# Reshaping an antibody interface with a DUF433 protein

The antibody Fv studied here covers a surface of helices and loops on a DUF433 domain-containing protein from Cyanobacteriota. The helices present aromatic, aliphatic and polar side chains, while the adjoining loops offer an arginine, prolines and more aromatic rings. Every structure and binding effect described here is predicted by computation, not measured.

Target sequence: MTIAELRTQLLALTPAEKAEAIQTLIQTLDNGSLGITKTPGVCGGDACIANTRIPLWSVINYRRLGAGDRMILEAFPYLTAADLVNVWAYAEAHPEEIERAIQENEEIMQGDEED

Starting design: VH: EVQLVQSGAEVKKPGASVKVSCKASGYYFKFHLMYWVRQAPGQGLEWIGEIFPRSGETNFNEKFKSRATLTVDTSTSTAYLELSSLRSEDTAVYYCARGWGPGYWGQGTLVTVSS VL: DIQMTQSPSSLSASVGDRVTITCKASQNVYKSLAWFQQKPGKAPKGLIYSYSNLFSGVPSRFSGSGSGTDFTLTISSLQPEDFATYYCQQDLSVPVTFGQGTKVEIK

Predicted complex (target, then binder):
């Protein structure tokens, strides 16, 4: 099926069917995942800004320390303002994943094991 | 302002080890990737590896993986490169640089390996 | 590994000349392409990031262009302080790799 054929079918949907199709497609794109990728061997498989190897949790830590967007963009010259919007959207949609990645990086650095 | 200040020049014999330091200031050292790069006399730039200071996680150029060790001391914002089993071809200027768009480089450390 | 090939390896030019240096990546590097200037005895200095954006304090006679695998550094009117060696670098994947360098010499 070509994309042109699919467009014809999508435009023929009822409003309710269009809403369901949008919800399904958003979930297959991992809603909030626009511009974010996970690649084995890149950033340890952590979420990164697409087409870079900059992990989201590094950018998020700058923000947690009080950095504004301008300071963050100066620190990460490969990023754009649009990339930051994608980072914030991803963090909002995947809060447990992001917190886990931050915690895992702290635990590696400390090397300690809890009983 | 971002600064990377490296330790002084070293003269070593073949088979010895060298440890070069790089003290960072003016940014969030813990949350930003650090590169190590070298340049042999009359040659181009060669990436040795990188360390992420928060986690201690590293990636290496395979050429150096068996002989290079990267560490950090986050309390002093200092990165270290240790290169063991030195050979005459390891004679080079060694640089630290801030990763993910490295506009900031240390001043370089000349390591001379001679018998 | 992503190989970075610069062309030419050296060139001679006069003050006021337009200079063009090319960098070819063996794979798509997207926006993770930077250019550096290095003078003898000095650390490299960042010129361009994201293939076309100037680092702060870099004169506007420097420009970068390209996409994907093919990138160009241009100096629109060469100045005496521009005689140096220029490197491209990809930072998309490890190992991070540099072009072999282009030496710009006075004619």
């Amino acid at each position: 099926m070509t994309i042109a054929e699919l467009r014809t079918q999508l435009l023929a949907l009822t409003p309710a069917e269009k809403a369901e199709a949008i919800q399904t497609l958003i979930q297959t794109l991992d809603n909030g995942s626009l511009g974010i990728t996970k690649t084995p061997g890149v950033c340890g498989g952590d979420a990164c800004i697409a087409n870079t190897r900059i992990p989201l949790w590094s950018v998020i830590n700058y923000r947690r320390l009080g950095a504004g967007d301008r300071m963050i963009l100066e620190a990460f010259p490969y990023l754009t303002a649009a990339d930051l919007v994608n980072v914030w959207a991803y963090a909002e949609a995947h809060p447990e994943e992001i917190e886990r990645a931050i915690q895992e990086n702290e635990e590696i650095m400390q090397g300690d094991e809890e009983d | 302002e971002v600064q990377l200040v490296q330790s002084g020049a070293e003269v070593k014999k073949p088979g010895a080890s060298v440890k070069v330091s790089c003290k960072a200031s003016g940014y969030y050292f813990k949350f930003h990737l650090m590169y190590w790069v070298r340049q042999a006399p009359g040659q181009g730039l060669e990436w040795i590896g990188e360390i992420f200071p928060r986690s201690g996680e590293t990636n290496f150029n395979e050429k150096f993986k068996s002989r290079a060790t990267l560490t950090v001391d986050t309390s002093t914002s200092t990165a270290y490169l240790e290169l063991s089993s030195l050979r005459s071809e390891d004679t080079a200027v060694y640089y630290c640089a801030r990763g993910w768009g490295p506009g900031y480089w240390g001043q370089g450390t000349l390591v001379t390996v001679s018998s | 590994d992503i190989q970075m090939t610069q062309s030419p390896s050296s060139l001679s030019a006069s003050v006021g000349d337009r200079v063009t240096i090319t960098c070819k990546a063996s794979q798509n590097v997207y926006k993770s392409l930077a250019w550096f200037q290095q003078k003898p005895g000095k650390a490299p200095k960042g010129l361009i990031y994201s293939y076309s954006n100037l680092f702060s304090g870099v004169p506007s006679r420097f420009s970068g262009s390209g996409s994907g695998t093919d990138f160009t550094l241009t100096i629109s009117s060469l100045q005496p302080e521009d005689f140096a060696t220029y490197y491209c670098q990809q930072d998309l994947s490890v190992p991070v790799t540099f072009g072999q360098g282009t030496k710009v010499e006075i004619k």

Numbering is sequential along each chain, and antibody residues are marked heavy-chain or light-chain. Each candidate is compared with the working design, the best so far.

## Heavy-chain p.Tyr28Phe and p.Arg54Tyr, light-chain p.Ser32Asn

These three edits are favored by the calculation and carried forward. Heavy-chain position 54 trades a salt bridge with target Glu106 for packing against Trp57, Ile102 and Asn105, plus hydrogen bonds to Glu106 and the Ile102 backbone. Heavy-chain Phe28 packs as the tyrosine does, and light-chain Asn32 adds contact with target Tyr78. The broader packing may outweigh the lost charge pairing, although no edit is isolated.

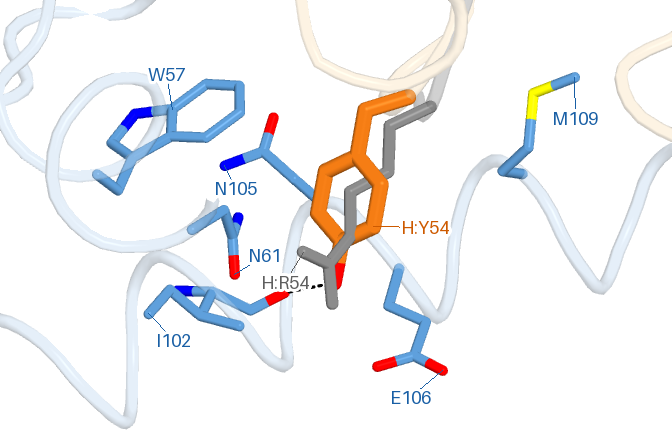
Heavy-chain p.Arg54Tyr beside target Trp57, Ile102, Asn105 and Glu106, with the old side chain gray, the new one orange and target residues blue. Only one of the repeated predictions is pictured each time, with dashes for its possible hydrogen bonds; the text goes by what most predictions agree on, which may be fewer bonds.

## Heavy-chain p.Phe31Gln, p.Ser55Ile and p.Trp100Tyr

The predicted effect of this trio is neutral, so the working design stays. Heavy-chain Gln31 gains a hydrogen bond to target Asn61 but leaves Leu65, and heavy-chain Ile55 loses target Asn105. Heavy-chain Tyr100 drops the hydrogen bond to the target Arg53 backbone yet still covers Ile54, Pro55 and Phe76. Gains and losses may cancel.

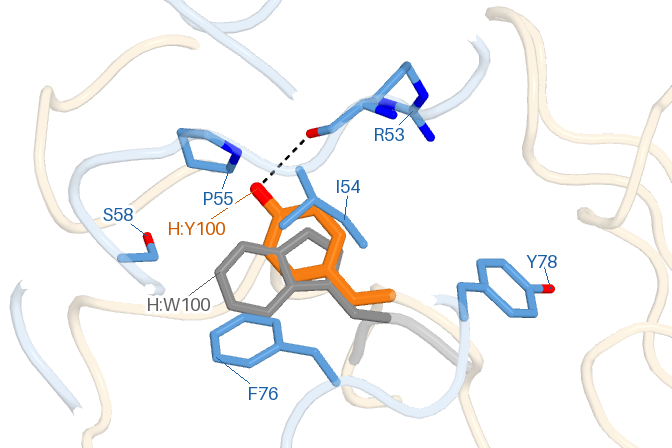
Heavy-chain p.Trp100Tyr among target Arg53, Ile54, Pro55 and Phe76.

## Light-chain p.Lys31Arg

Exchanging lysine for arginine has a positive predicted effect, and the edit is kept. Both residues form a salt bridge with target Asp83 and a hydrogen bond to the Tyr78 backbone. Arginine also rests against target Thr52, suggesting that its broad guanidinium group fills the site better while preserving the charge.

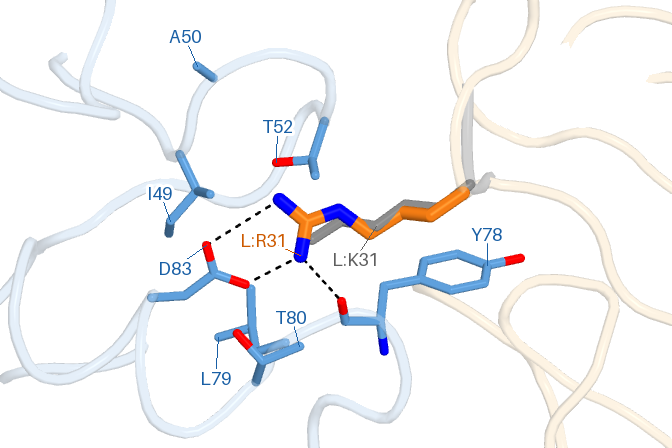
Light-chain p.Lys31Arg near target Thr52, Tyr78 and Asp83.

## Heavy-chain p.Tyr35Arg, light-chain p.Asn32Asp and p.Leu33Met

This candidate is disfavored by the calculation and set aside. Where heavy-chain Tyr35 hydrogen-bonds to target Arg53, arginine puts two positive charges together, a likely source of repulsion. Light-chain Asp32 meets target Thr52 but gives up the hydrogen bond to the Asn51 backbone. Light-chain position 33 remains peripheral.

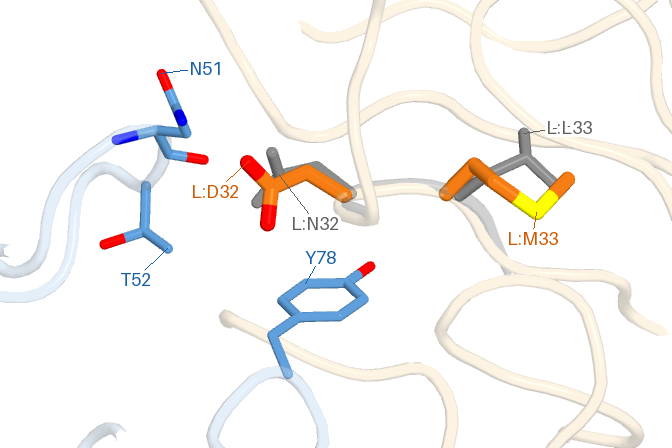
Light-chain p.Asn32Asp and p.Leu33Met with target Asn51, Thr52 and Tyr78.

## Heavy-chain p.Phe52Met and p.Pro102Ser

The calculation favors this pair, and both edits are retained. Neither old residue has a consistent partner in the working design, whereas heavy-chain Met52 lies against target Trp57 and heavy-chain Ser102 against target Pro77. A backbone hydrogen bond also appears between heavy-chain Ser55 and target Met109. Any of these additions could contribute.

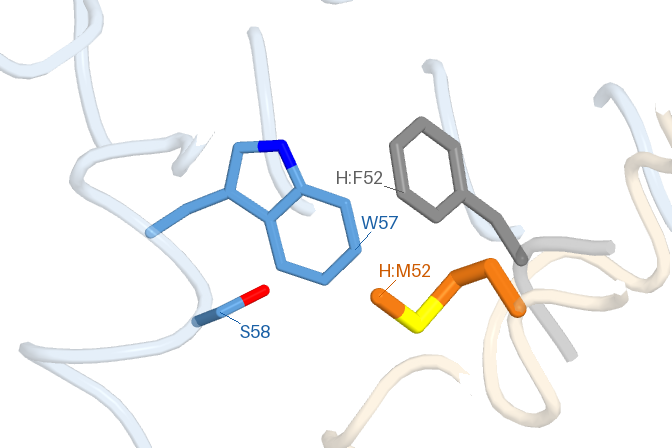
Heavy-chain p.Phe52Met beside target Trp57 and Ser58.

## Heavy-chain p.Met52Phe, p.Trp100Leu and p.Gly101Asn

Together these edits have a strongly negative predicted effect, and none is kept. Heavy-chain Leu100 touches target Arg53 and Ile54 but loses Pro55, Ser58, Phe76 and the hydrogen bond to the Arg53 backbone. Heavy-chain Phe52 still meets target Trp57, and heavy-chain Asn101 only grazes the surface, making the missing indole the likeliest cause.

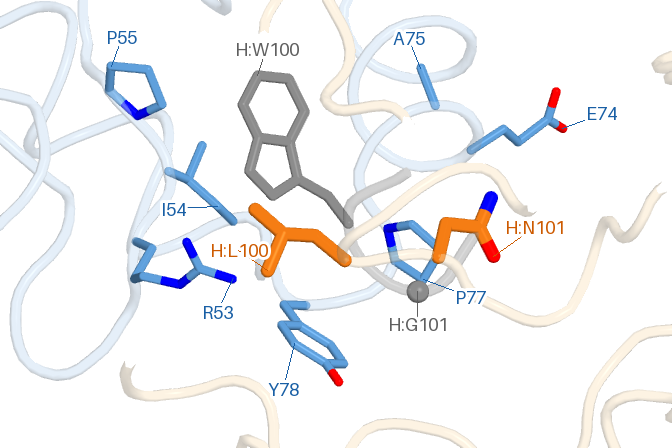
Heavy-chain p.Trp100Leu and p.Gly101Asn near target Arg53, Ile54, Pro55 and Pro77.

## Light-chain p.Phe55Tyr

Adding a hydroxyl here leaves the prediction about level, and the working design stands. Phenylalanine sits against target Pro77, while tyrosine only brushes it, and heavy-chain Ser102 loses that partner too. These particular contacts seem to matter little.

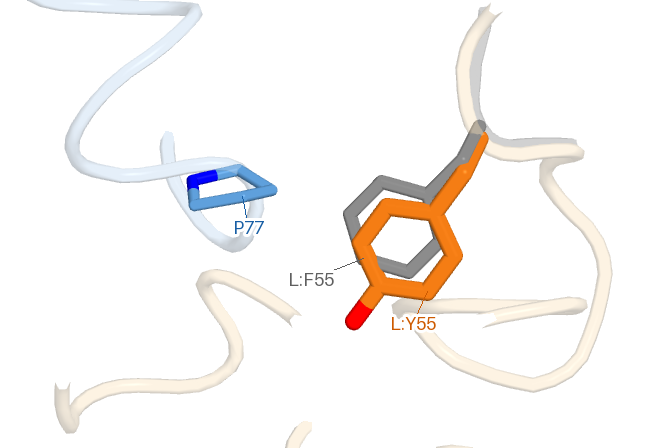
Light-chain p.Phe55Tyr next to target Pro77.

## Heavy-chain p.Trp100Ile

Isoleucine in place of tryptophan is disfavored by the calculation and dropped. It contacts target Arg53, Ile54 and Tyr78, but loses Pro55, Ser58, Phe76 and the hydrogen bond to the Arg53 backbone. Tyrosine also lacks that bond in the earlier neutral candidate, so aromatic coverage probably matters more than the bond.

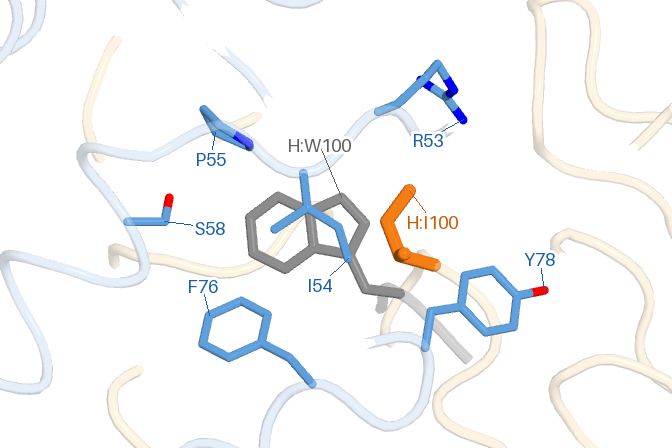
Heavy-chain p.Trp100Ile among target Ile54, Pro55, Phe76 and Tyr78.

## Heavy-chain p.Phe31Leu and p.Tyr54Asp, light-chain p.Ser50Asp

The calculation strongly disfavors this combination, which is discarded. Heavy-chain Leu31 preserves the old packing, and light-chain position 50 stays at the margin. Heavy-chain Asp54, however, loses target Ile102 and Glu106. A short carboxylate plausibly suits this spot poorly, having less reach than tyrosine and the same charge as target Glu106.

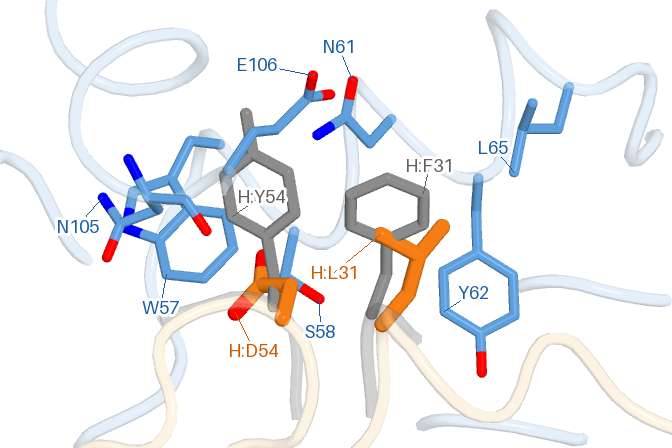
Heavy-chain p.Tyr54Asp and p.Phe31Leu with target Trp57, Tyr62, Asn105 and Glu106.

## Heavy-chain p.Leu33Pro and p.Ser55Asn, light-chain p.Leu33Phe

For this set the predicted effect is positive, making it the working design. Heavy-chain Asn55 gains a hydrogen bond to target Asn105 while losing the backbone bond to Met109. The light-chain Phe33 backbone bonds to target Tyr78. Heavy-chain Pro33 has no lasting contact, but its rigidity might adjust the loop, where heavy-chain Phe31 now engages target Ser58. The individual contributions remain unresolved.

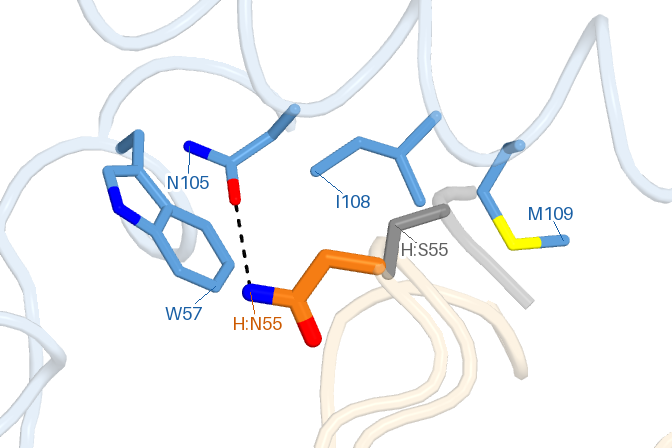
Heavy-chain p.Ser55Asn near target Asn105, Ile108 and Met109.

## Light-chain p.Asp91Tyr

Replacing this aspartate with tyrosine has a negative predicted effect, so aspartate stays. The backbone hydrogen bond to target Arg53 survives, but packing and hydrogen bonding with Tyr78 disappear. Heavy-chain Tyr35 also loses its bond to target Arg53, suggesting that the bulky ring disturbs a polar network spanning both antibody chains.

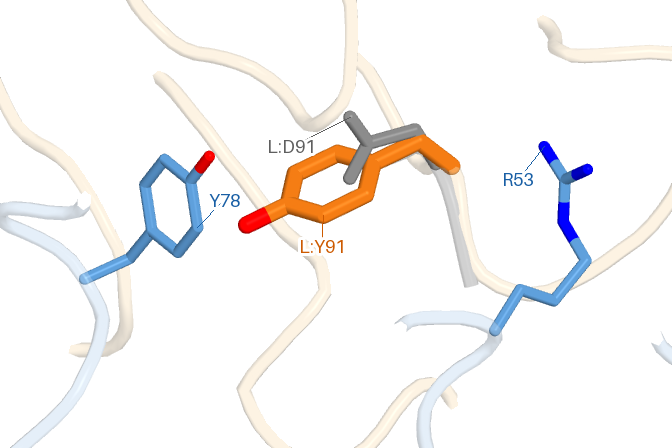
Light-chain p.Asp91Tyr with target Arg53 and Tyr78.

## Light-chain p.Ser50Phe

Phenylalanine here is neither favored nor disfavored by the calculation, and is not adopted. Serine hardly reaches target Tyr78, whereas the ring settles against Tyr78 and Thr80. The contacts do not explain why this extra packing brings no predicted gain.

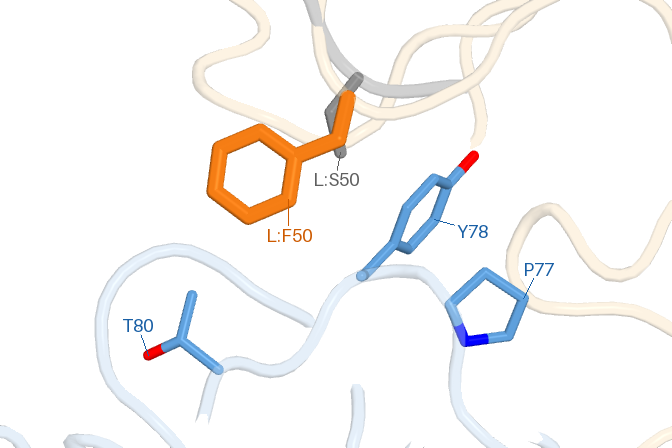
Light-chain p.Ser50Phe beside target Pro77, Tyr78 and Thr80.

## Heavy-chain p.Phe31Trp, p.Tyr35Thr and p.Tyr54Glu

This candidate's predicted effect is strongly negative, leaving the working design unchanged. Heavy-chain Trp31 gains target Trp57 and Asn105 but leaves Leu65. Heavy-chain Thr35 no longer bonds to target Arg53, and heavy-chain Glu54 retains only target Trp57. Neighboring heavy-chain Met52 and Asn55 lose their contacts too. As with aspartate, an acid at heavy-chain position 54 may be partly responsible.

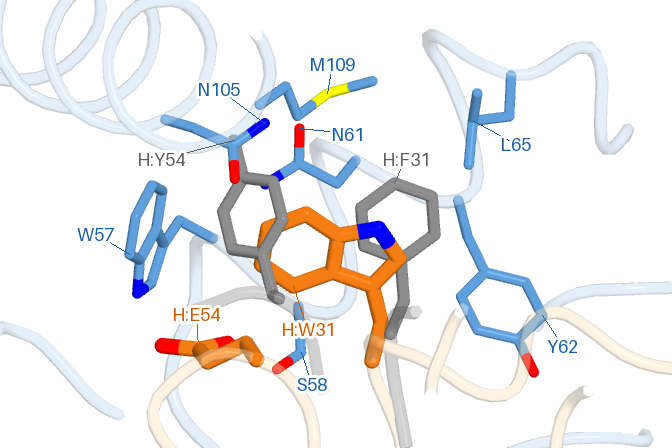
Heavy-chain p.Phe31Trp and p.Tyr54Glu near target Trp57, Asn61, Tyr62 and Asn105.

## Heavy-chain p.Phe31Gln and p.His32Tyr, light-chain p.Ser93Glu

These edits are heavily disfavored by the calculation and left behind. Heavy-chain Gln31 bonds to target Asn61 but sheds packing against Ser58 and Leu65. Heavy-chain Tyr32 exchanges a hydrogen bond to target Tyr62 for one to the Ala75 backbone, while light-chain Glu93 scarcely meets target Arg53. Since heavy-chain Gln31 also occurs in a neutral candidate, suspicion falls on losing the histidine, though that edit is not tested alone.

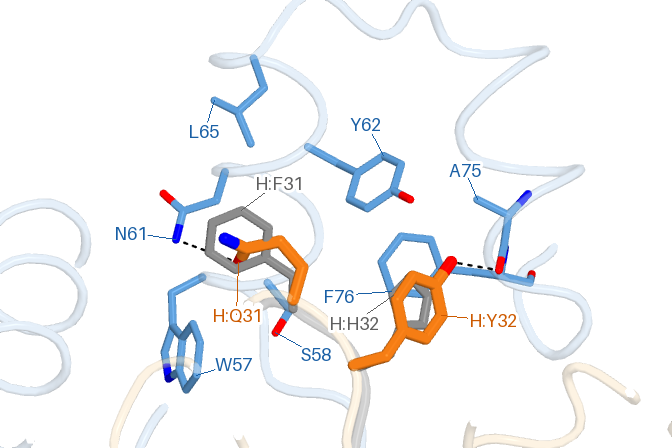
Heavy-chain p.Phe31Gln and p.His32Tyr among target Asn61, Tyr62, Leu65 and Ala75.

## Heavy-chain p.Phe28Leu, light-chain p.Tyr30Asp and p.Arg31Met

The combined predicted effect is negative, and the edits are not kept. Heavy-chain Leu28 loses target Met71, while light-chain Asp30 maintains contact with target Asn51. Uncharged light-chain Met31 forfeits the salt bridge with target Asp83 and the hydrogen bond to the Tyr78 backbone, a plausible part of the cost.

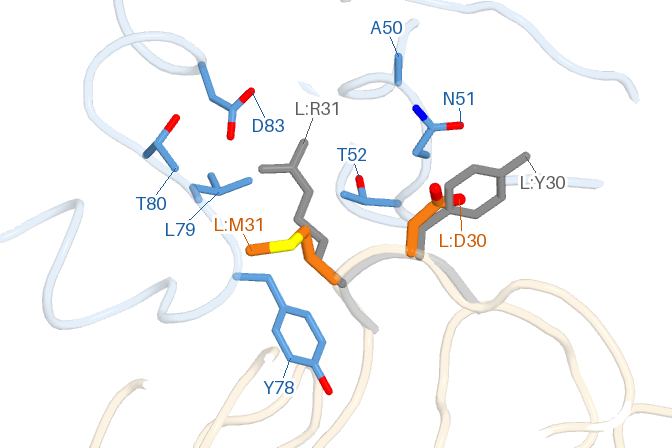
Light-chain p.Arg31Met and p.Tyr30Asp with target Asn51, Tyr78 and Asp83.

## What this target wants from a binder

The best design overall is the one completed by heavy-chain p.Leu33Pro and p.Ser55Asn with light-chain p.Leu33Phe. It also carries heavy-chain p.Tyr28Phe, p.Phe52Met, p.Arg54Tyr and p.Pro102Ser, and light-chain p.Lys31Arg and p.Ser32Asn. The calculation strongly favors it over the start and models its interface with confidence.

Final design: VH: EVQLVQSGAEVKKPGASVKVSCKASGYFFKFHPMYWVRQAPGQGLEWIGEIMPYNGETNFNEKFKSRATLTVDTSTSTAYLELSSLRSEDTAVYYCARGWGSGYWGQGTLVTVSS VL: DIQMTQSPSSLSASVGDRVTITCKASQNVYRNFAWFQQKPGKAPKGLIYSYSNLFSGVPSRFSGSGSGTDFTLTISSLQPEDFATYYCQQDLSVPVTFGQGTKVEIK

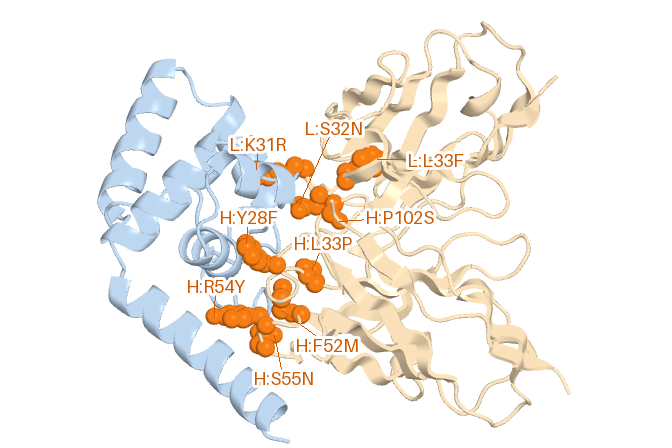
The final complex, with the target pale blue, the antibody pale orange and side chains that differ from the start as orange spheres.

The predictions favor a large aromatic at heavy-chain position 100, spread over target Ile54, Pro55 and Phe76. They also favor light-chain Arg31 opposite target Asp83, and the small, polar light-chain Asp91 beside target Tyr78. Single edits support all three preferences.

Combined edits give less direct support to heavy-chain Tyr54, flanked by Met52 and Asn55, for packing and hydrogen bonding around target Trp57 and Asn105. Likewise, the rings of heavy-chain Phe28, Phe31 and His32 appear to suit the patch around target Tyr62, while heavy-chain Tyr35 and the unedited Glu50 give target Arg53 a hydrogen bond and a countercharge.

The predictions argue against branched aliphatic residues at heavy-chain position 100 and a bulky ring at light-chain position 91. More tentatively, they discourage acids at heavy-chain position 54, positive charge beside target Arg53, and removing the charge that faces target Asp83.